Mutating a nanobody against a rhodanese domain-containing protein

The target is a rhodanese domain-containing protein from Boreoeutheria, possibly one domain of a longer chain, and the binder is a 114-residue nanobody.

Target sequence: MAGEPTVSLPELRSLLASGRARLFDVRSREEAAAGTIPGALNIPVSELESALQMEPAAFKALYSAEKPKLEENLIFFCQIGKRGLQATQLAQRLGYKGYGLLAGRW

Starting nanobody: QVQLVESGGGLVQVGGSLRLSCVVSGSISDDYWTGWYRQAPGKRREMVADIIIDELIMYAGSVKGRFTISRDNAKKTSYLQMNNVKPEDTGVYYCRLLELDDYWGQGTQVTVSS

A model of the two together, with the target as the first chain:
Amino acid sequence: MAGEPTVSLPELRSLLASGRARLFDVRSREEAAAGTIPGALNIPVSELESALQMEPAAFKALYSAEKPKLEENLIFFCQIGKRGLQATQLAQRLGYKGYGLLAGRW
Amino acid sequence: QVQLVESGGGLVQVGGSLRLSCVVSGSISDDYWTGWYRQAPGKRREMVADIIIDELIMYAGSVKGRFTISRDNAKKTSYLQMNNVKPEDTGVYYCRLLELDDYWGQGTQVTVSS
């Protein structure tokens, strides 16, 4: 592990098929408003720690979505991998199963 | 060495269609992250569409429903199908491979005229 937990394509498909995966766009609000993956919840990485520590009702009020549960698999993406890595590490410190999307390599 | 070559740009009338192609020279896997970006004069380069896997495709809001990204691995080619084009779609279109070291094509000009 080069210091980050990531998911391969087979692992990603398995997690999505499980029904317990949540996809998060950790880019800025401006980037996500310009376009994101359908079904992803945008929480900029700068506010992710506060978001995962707030009460479920407050989370729902702020993000219009249910706060993730500890048993769910949280998949974080950005178009450049550093924010995804930061989000993954932060979520794991808080007790979540956090994963970053893996960019392909030649 | 990996290189990307875009083609298919040109002049198209408002409401028309155009298909851009990006041919990858080199060995690629089925799991690569590829996308199309565009830059209008005086503006920043912006994402148009990204394909991570066939199940995870991202479109800019301004092109959703009009443009479609696809990939033909046998031909080592990705496509951007542009339908119902508008004047604001004018610009240089670049294909991109998203990796630790990003790879970009040289761009192909699309000009939408009324």
């Amino acid at each position: 592990m080069a210091g980050e937990p990531t998911v391969s394509l087979p692992e990603l498909r398995s997690l999505l098929a499980s029904g317990r995966a949540r996809l998060f766009d950790v880019r800025s609000r401006e980037e996500a408003a310009a376009g994101t993956i359908p079904g992803a919840l945008n929480i900029p990485v700068s506010e992710l720690e506060s978001a995962l520590q707030m009460e479920p009702a407050a989370f729902k009020a702020l993000y219009s979505a249910e706060k993730p549960k500890l048993e769910e698999n949280l998949i974080f993406f950005c178009q450049i991998g550093k924010r995804g890595l930061q989000a993954t590490q932060l979520a794991q410190r808080l007790g979540y199963k956090g994963y970053g999307l893996l960019a392909g390599r030649w | 060495q990996v290189q990307l070559v875009e083609s298919g740009g040109g002049l198209v009338q408002v409401g028309g269609s155009l298909r851009l192609s990006c041919v990858v020279s080199g060995s690629i896997s089925d799991d690569y992250w590829t996308g199309w970006y565009r830059q209008a004069p005086g503006k920043r380069r912006e994402m148009v569409a990204d394909i991570i896997i066939d199940e995870l495709i991202m479109y800019a809001g301004s092109v959703k429903g009009r443009f479609t990204i696809s990939r033909d691995n046998a031909k080592k080619t990705s496509y951007l199908q542009m339908n119902n084009v508008k004047p604001e779609d004018t610009g240089v279109y670049y294909c991109r491979l998203l990796e630790l070291d990003d790879y970009w094509g040289q761009g192909t000009q699309v000009t939408v005229s009324s």

Numbering runs sequentially along each chain, without an antibody scheme. The target site combines a helix bearing L9, L12, R13 and L16 with loops around I37, Q79 and R105. Initially, the binder's CDR2 covers the helix and I37, its Y37 and D50 hydrogen-bond to target Q79, and its CDR3 reaches target R105.

All structures and outcomes here are computed, and no affinity is measured. Each round mutates the best binder so far, called the template.

Round 1. The Y32P+D50G form is predicted to grip the target far less tightly. Binder Y32 in CDR1 makes no lasting contact, whereas D50 in CDR2 hydrogen-bonds to target Q79. The variant cannot be placed reliably. Glycine cannot supply that side-chain bond, but proline might also distort CDR1.

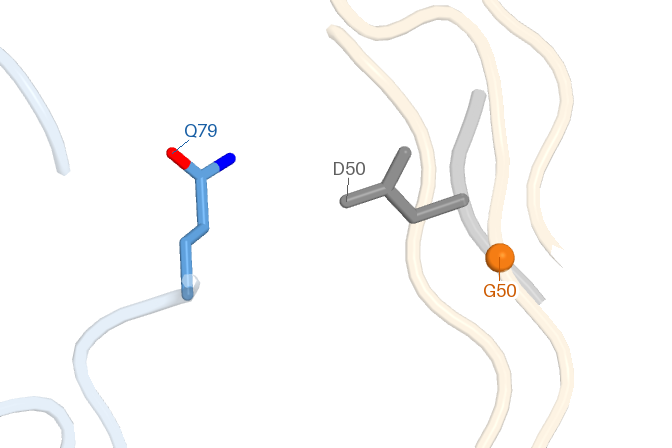
Binder D50G beside target Q79, with the old side chain gray, the new one orange and target residues blue. The close-ups each come from a single predicted structure, whose polar contacts are dashed; the text goes by what most predictions agree on, which may be fewer bonds.

Round 2. If the binder takes on I52Y, its engagement will likely be severely impaired. I52 in CDR2 rests against target I37 and L101, and with tyrosine the model finds no convincing arrangement. The large ring probably fits poorly between these aliphatic side chains.

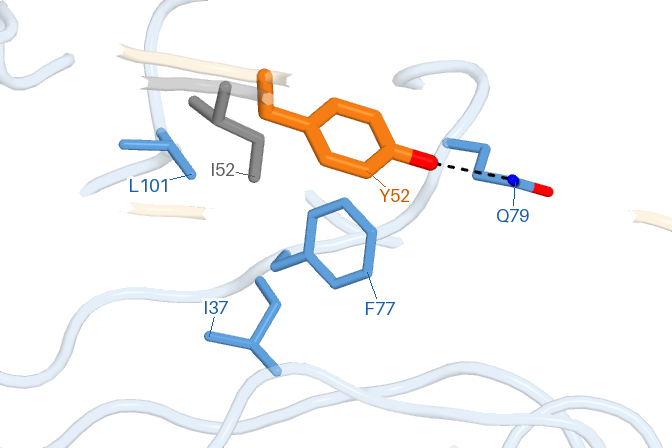
Binder I52Y with target I37, F77, Q79 and L101.

Round 3. With E99F+Y103Q, binding would probably be badly compromised. In CDR3, E99 only brushes target A103, G104 and R105, and Y103 has no consistent partner. The variant's position is uncertain, and such sparse contacts do not explain the loss.

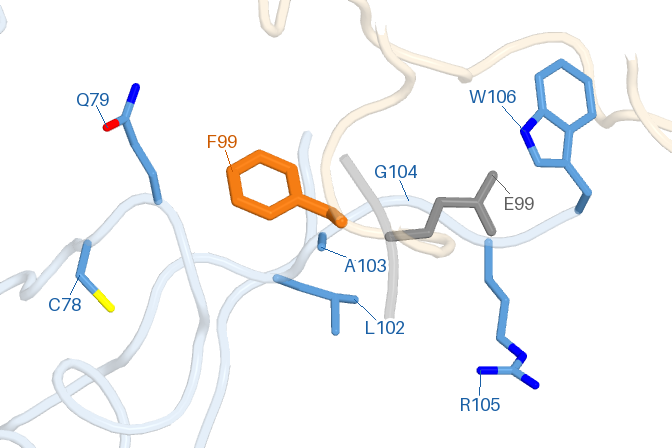
Binder E99F overlaid on the template's pose, near target C78, Q79 and L102 through W106.

Round 4. The T34L form is predicted to grip more tightly. Neither threonine nor leucine at this CDR1 position keeps contact with the target, so the contacts offer no explanation. Leucine may help the nanobody's own packing. T34L enters the template.

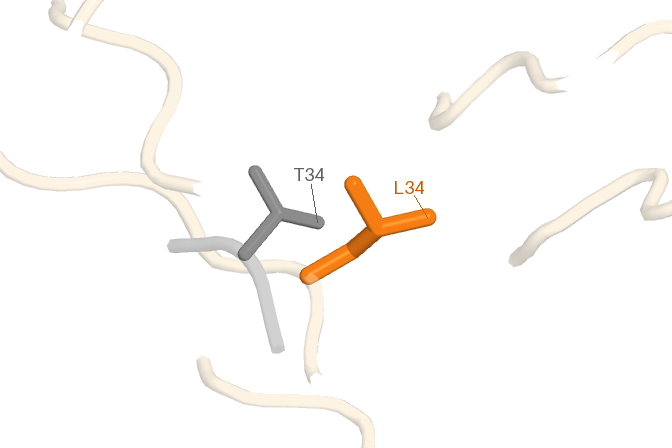
Binder T34L, with no target residue near enough to draw.

Round 5. With I52T+L98H, engagement will likely be greatly impaired. Binder I52 now grazes target L9, L12, I37 and L101, while L98 in CDR3 skims target Q79 and L102. No dependable complex emerges. Both mutations add polarity near hydrophobic residues, and either could be responsible.

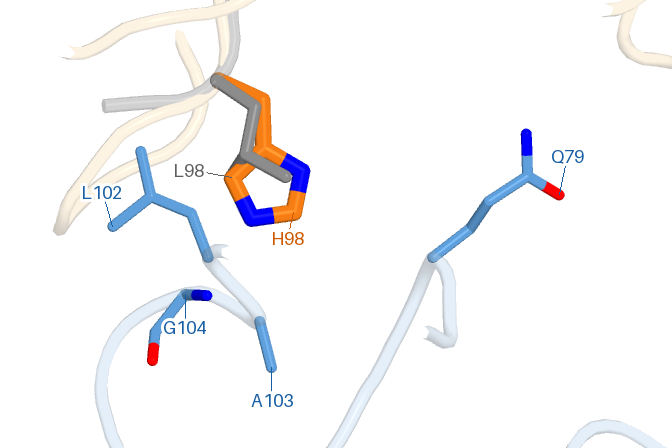
Binder L98H overlaid on the template's pose, near target Q79, L102, A103 and G104.

Round 6. If L56Y+R96K were made, binding would probably suffer heavily. L56 in CDR2 nestles against target L12, L16 and I37, and R96 in CDR3 hydrogen-bonds to the backbone of target Q79. The variant has no trustworthy placement. Tyrosine may crowd the patch, or lysine may fail to reproduce arginine's bonding geometry.

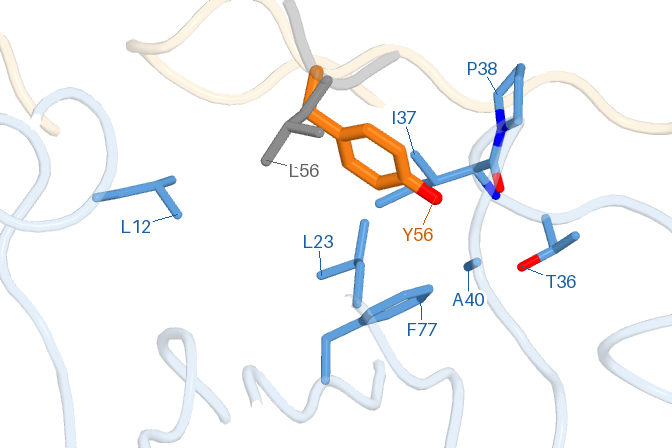
Binder L56Y overlaid on the template's pose, among target L12, L23, T36, I37, P38, A40 and F77.

Round 7. The I57W+R96Y form is expected to hold on much more weakly. I57 in CDR2 lightly touches target T36, I37 and P38, while R96 bonds to the target's Q79 backbone. The modelled pose becomes unreliable. Losing that bond is a plausible cause, but so is the bulky tryptophan.

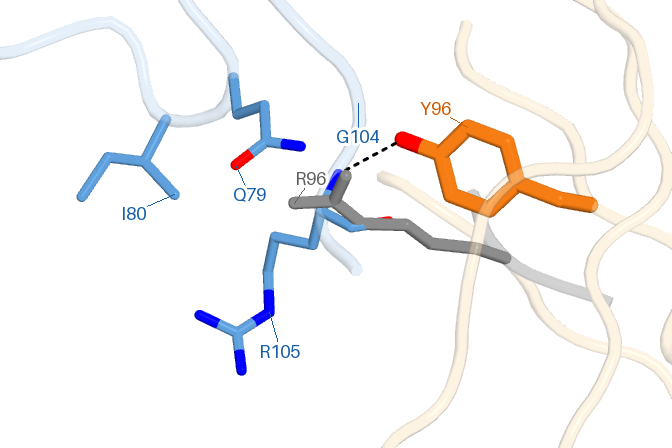
Binder R96Y with target Q79, I80, G104 and R105.

Round 8. If the current template takes on I52Y, engagement will likely be sharply impaired again. Although I52 only grazes target L9, L12, I37 and L101, tyrosine leaves the complex unresolved. Light contact apparently need not mean spare room.

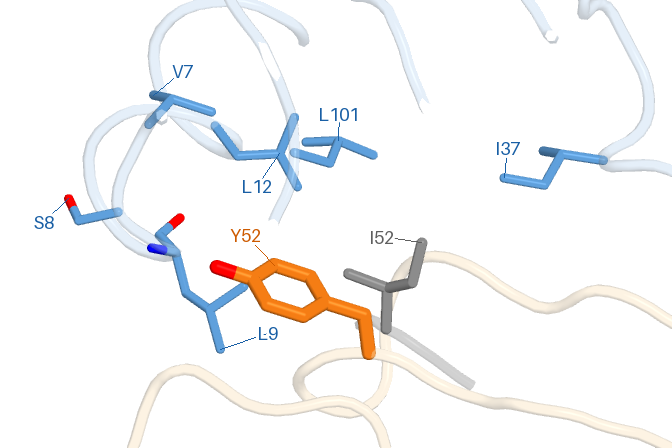
Binder I52Y overlaid on the template's pose, near target V7, S8, L9, L12, I37 and L101.

Round 9. With I57D, binding would probably be seriously compromised. Binder I57 makes only glancing contact with target T36, I37 and P38, yet the aspartate variant has no credible pose. Perhaps isoleucine's branched, hydrophobic side chain supports the shape of CDR2, positioning its neighbours L56 and M58.

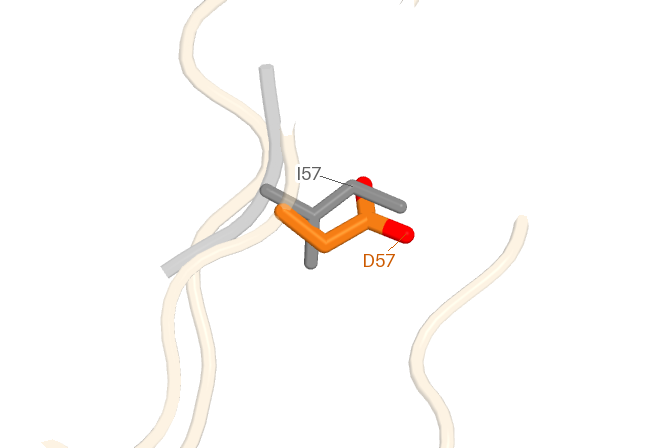
Binder I57D overlaid on the template's pose, with no target residue within drawing range.

Round 10. The Y59R form is predicted to grip about as tightly as the template. Both residues at this CDR2 position skim target A34, G35 and T36. Elsewhere, binder D101 gains a salt bridge to target R105 and binder D31 loses contact with target L9, changes that may offset each other. The template stays.

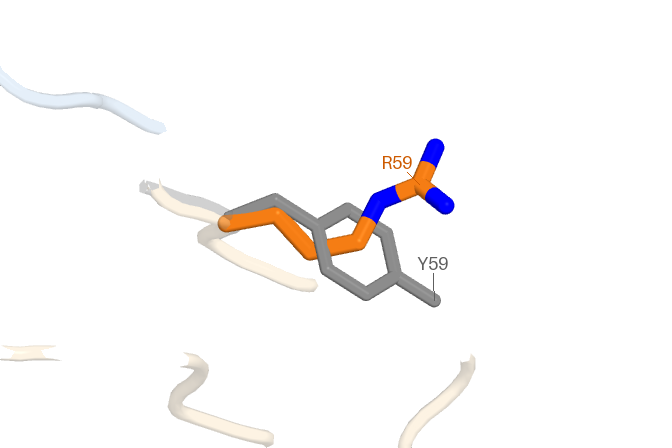
Binder Y59R, with no target residue close enough to show.

Round 11. If the binder takes on L98G, engagement will likely be enhanced. Leucine brushes target Q79 and L102, and glycine brushes only Q79. The gains lie elsewhere: binder W33 now meets target I37 and hydrogen-bonds to the backbone of target C78, while binder I52 settles against target L101. Removing the side chain seems to let these residues seat better. L98G is carried forward.

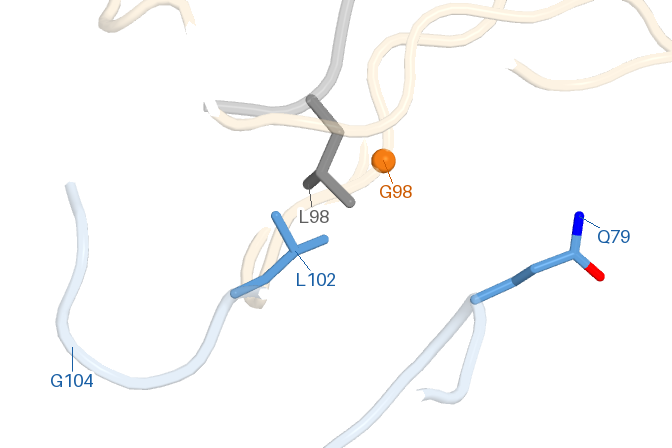
Binder L98G with target Q79, L102 and G104.

Round 12. If I53L+R96L were made, binding would probably be greatly weakened. I53 in CDR2 lies against target L12 and R13, and R96 bonds to the target's Q79 backbone. The variant cannot be positioned with confidence. Leucine at 96 cannot make that side-chain bond, though the altered branching at 53 may also matter.

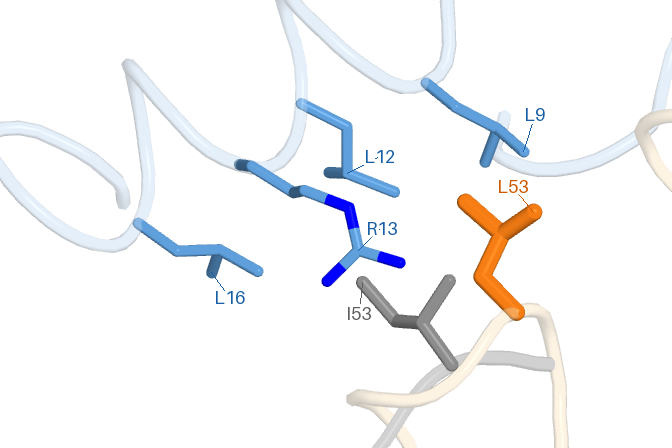
Binder I53L overlaid on the template's pose, beside target L9, L12, R13 and L16.

Round 13. The L100G form is predicted to grip far less tightly. L100 in CDR3 leans on target G81, K82 and W106, and without it the model settles on no clear complex. The leucine probably anchors the loop in this template.

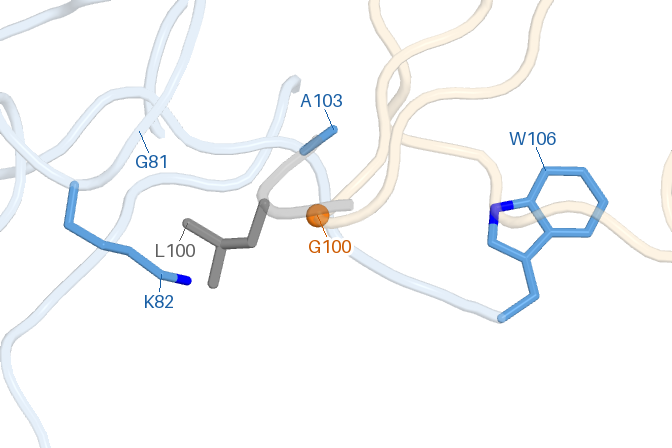
Binder L100G with target G81, K82, A103 and W106.

Round 14. With E99R+D102E, engagement will likely be enhanced. Neither original CDR3 residue holds a regular contact. Now R99 lies against target W106 and forms a backbone-to-backbone hydrogen bond with target G81, while E102 meets target I80. Binder G61 loses its backbone bond to target A34. The longer side chains may extend the loop's reach, though their contributions cannot be separated. Both join the template.

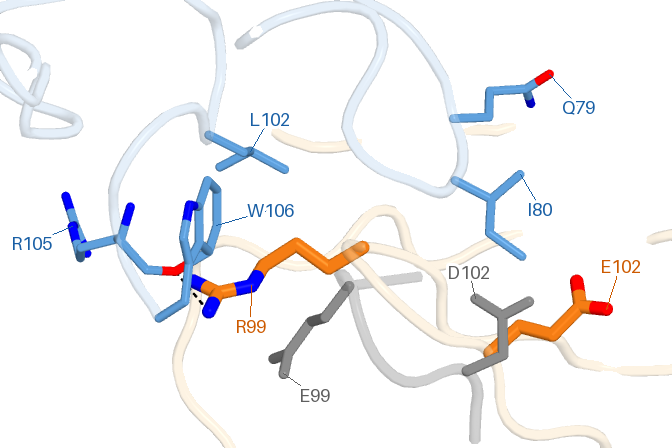
Binder E99R+D102E with target Q79, I80, L102, R105 and W106.

Round 15. If Y59E were made, binding would probably be essentially untouched. Glutamate, like tyrosine, just grazes target A34, G35 and T36. With either charge tolerated, this side chain seems peripheral. The template keeps Y59.

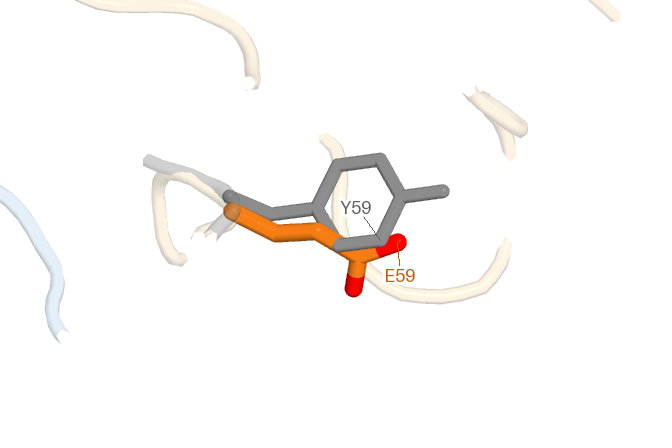
Binder Y59E, with no target residue near enough to appear.

Round 16. The I57Y+R96M form is predicted to grip much less tightly. Position 57 loses its faint contact with target T36, I37 and P38, and position 96 its bond to the target's Q79 backbone. Binder W33 also loses its bond to target C78. Binder G61 regains its bond to target A34 and binder W104 meets target I80, which apparently cannot compensate.

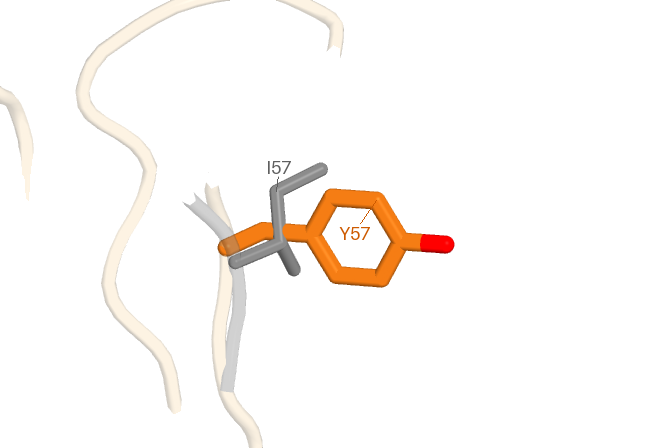
Binder I57Y, with no target residue in drawing range.

Round 17. If the binder takes on R99I, engagement will likely be strongly impaired. Arginine contacts target W106 and bonds through its backbone to target G81, whereas isoleucine yields no reliable pose. A shorter, branched side chain may neither reach the tryptophan nor suit the loop's conformation.

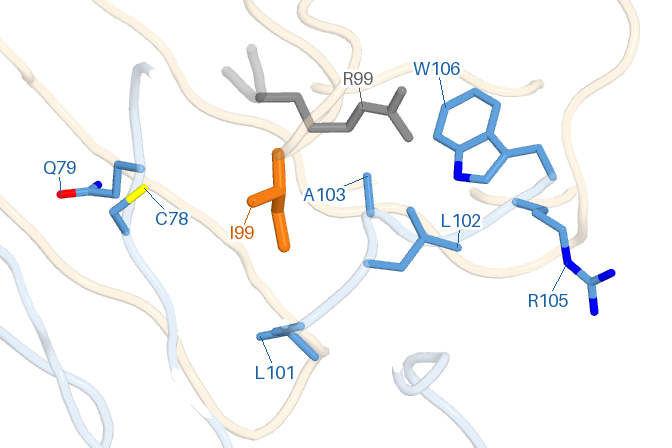
Binder R99I with target C78, Q79, L101, L102, A103, R105 and W106.

Round 18. If L100G were made now, binding would probably be improved. In this template, leucine rests only against target K82. Glycine instead uses its backbone to hydrogen-bond with K82 and with the backbone of target I80. Binder R96 gains packing against target Q79, while R99 loses its G81 bond and E102 its I80 contact. Since round 13 the template has acquired E99R+D102E, which presumably makes flexibility here more useful than a leucine anchor. L100G is kept.

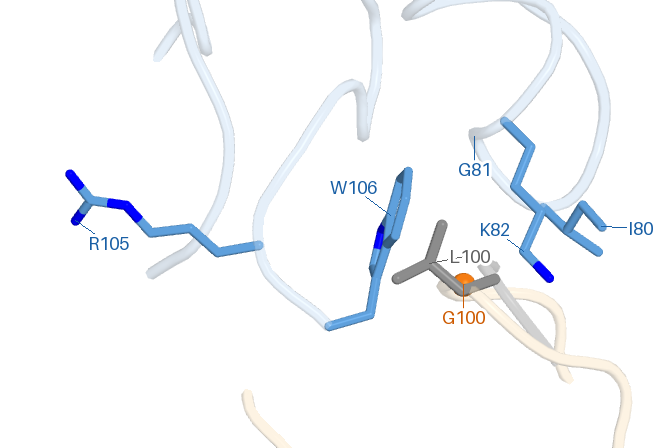
Binder L100G with target I80, G81, K82, R105 and W106.

Round 19. The G98I form is predicted to grip less tightly. Glycine hardly reaches target Q79, I80 and L102, while isoleucine presses against Q79 and I80, and binder D31 gains contact with target R105. However, binder Y37 and R96 both lose their hydrogen bonds to Q79, and R96 its packing there. The added bulk probably displaces these better partners, so G98 stays.

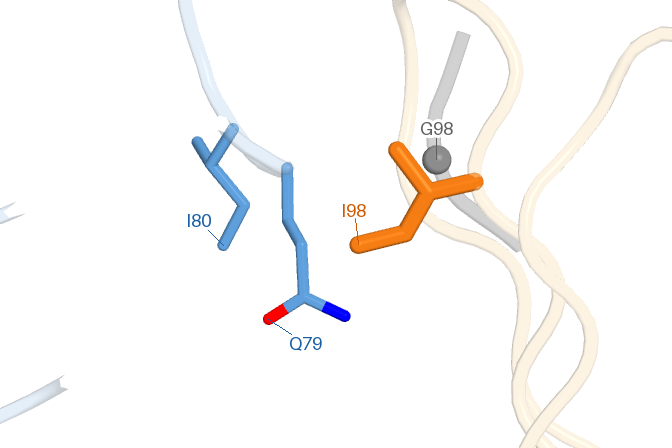
Binder G98I with target Q79 and I80.

The best design comes from round 18 and carries T34L+L98G+E99R+L100G+D102E. Its interface is modelled with confidence, and it is predicted to bind far better than the starting nanobody.

Final nanobody: QVQLVESGGGLVQVGGSLRLSCVVSGSISDDYWLGWYRQAPGKRREMVADIIIDELIMYAGSVKGRFTISRDNAKKTSYLQMNNVKPEDTGVYYCRLGRGDEYWGQGTQVTVSS

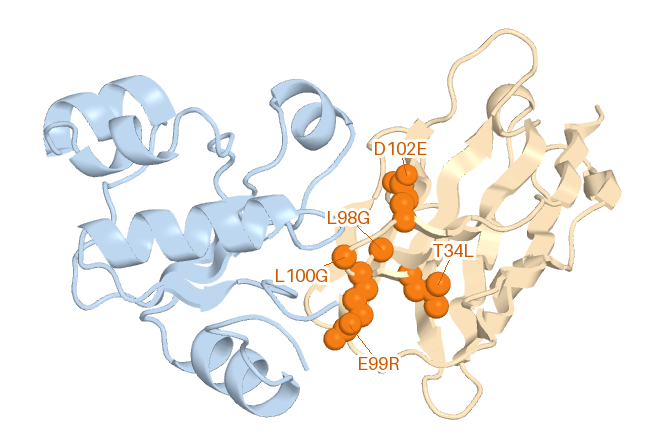
The final complex, target pale blue and binder pale orange, with side chains that differ from the start as orange spheres.

The predictions favor aliphatic side chains at binder I52, I53 and L56, plus M58, covering target L9, L12, L16, I37, F77 and L101. Binder E55 adds a salt bridge to target R13. Around target Q79 they favor hydrogen-bonding partners: binder Y37, D50 and R96, with W33 bonding to the neighbouring C78 backbone. Every variant replacing R96 fares much worse, though each carries a second mutation.

In CDR3, the models prefer glycine at 98 and arginine at 99, whose final hydrogen bond is to the backbone of target R105. Glycine at 100, bonding to target I80 and K82, is favored only once E99R+D102E is present. Binder L34 helps without direct contact, and position 59 accepts either charge. The predictions argue against tyrosine at 52, aspartate at 57, isoleucine at 99, and bulk at 98 that could disturb the bonds to target Q79.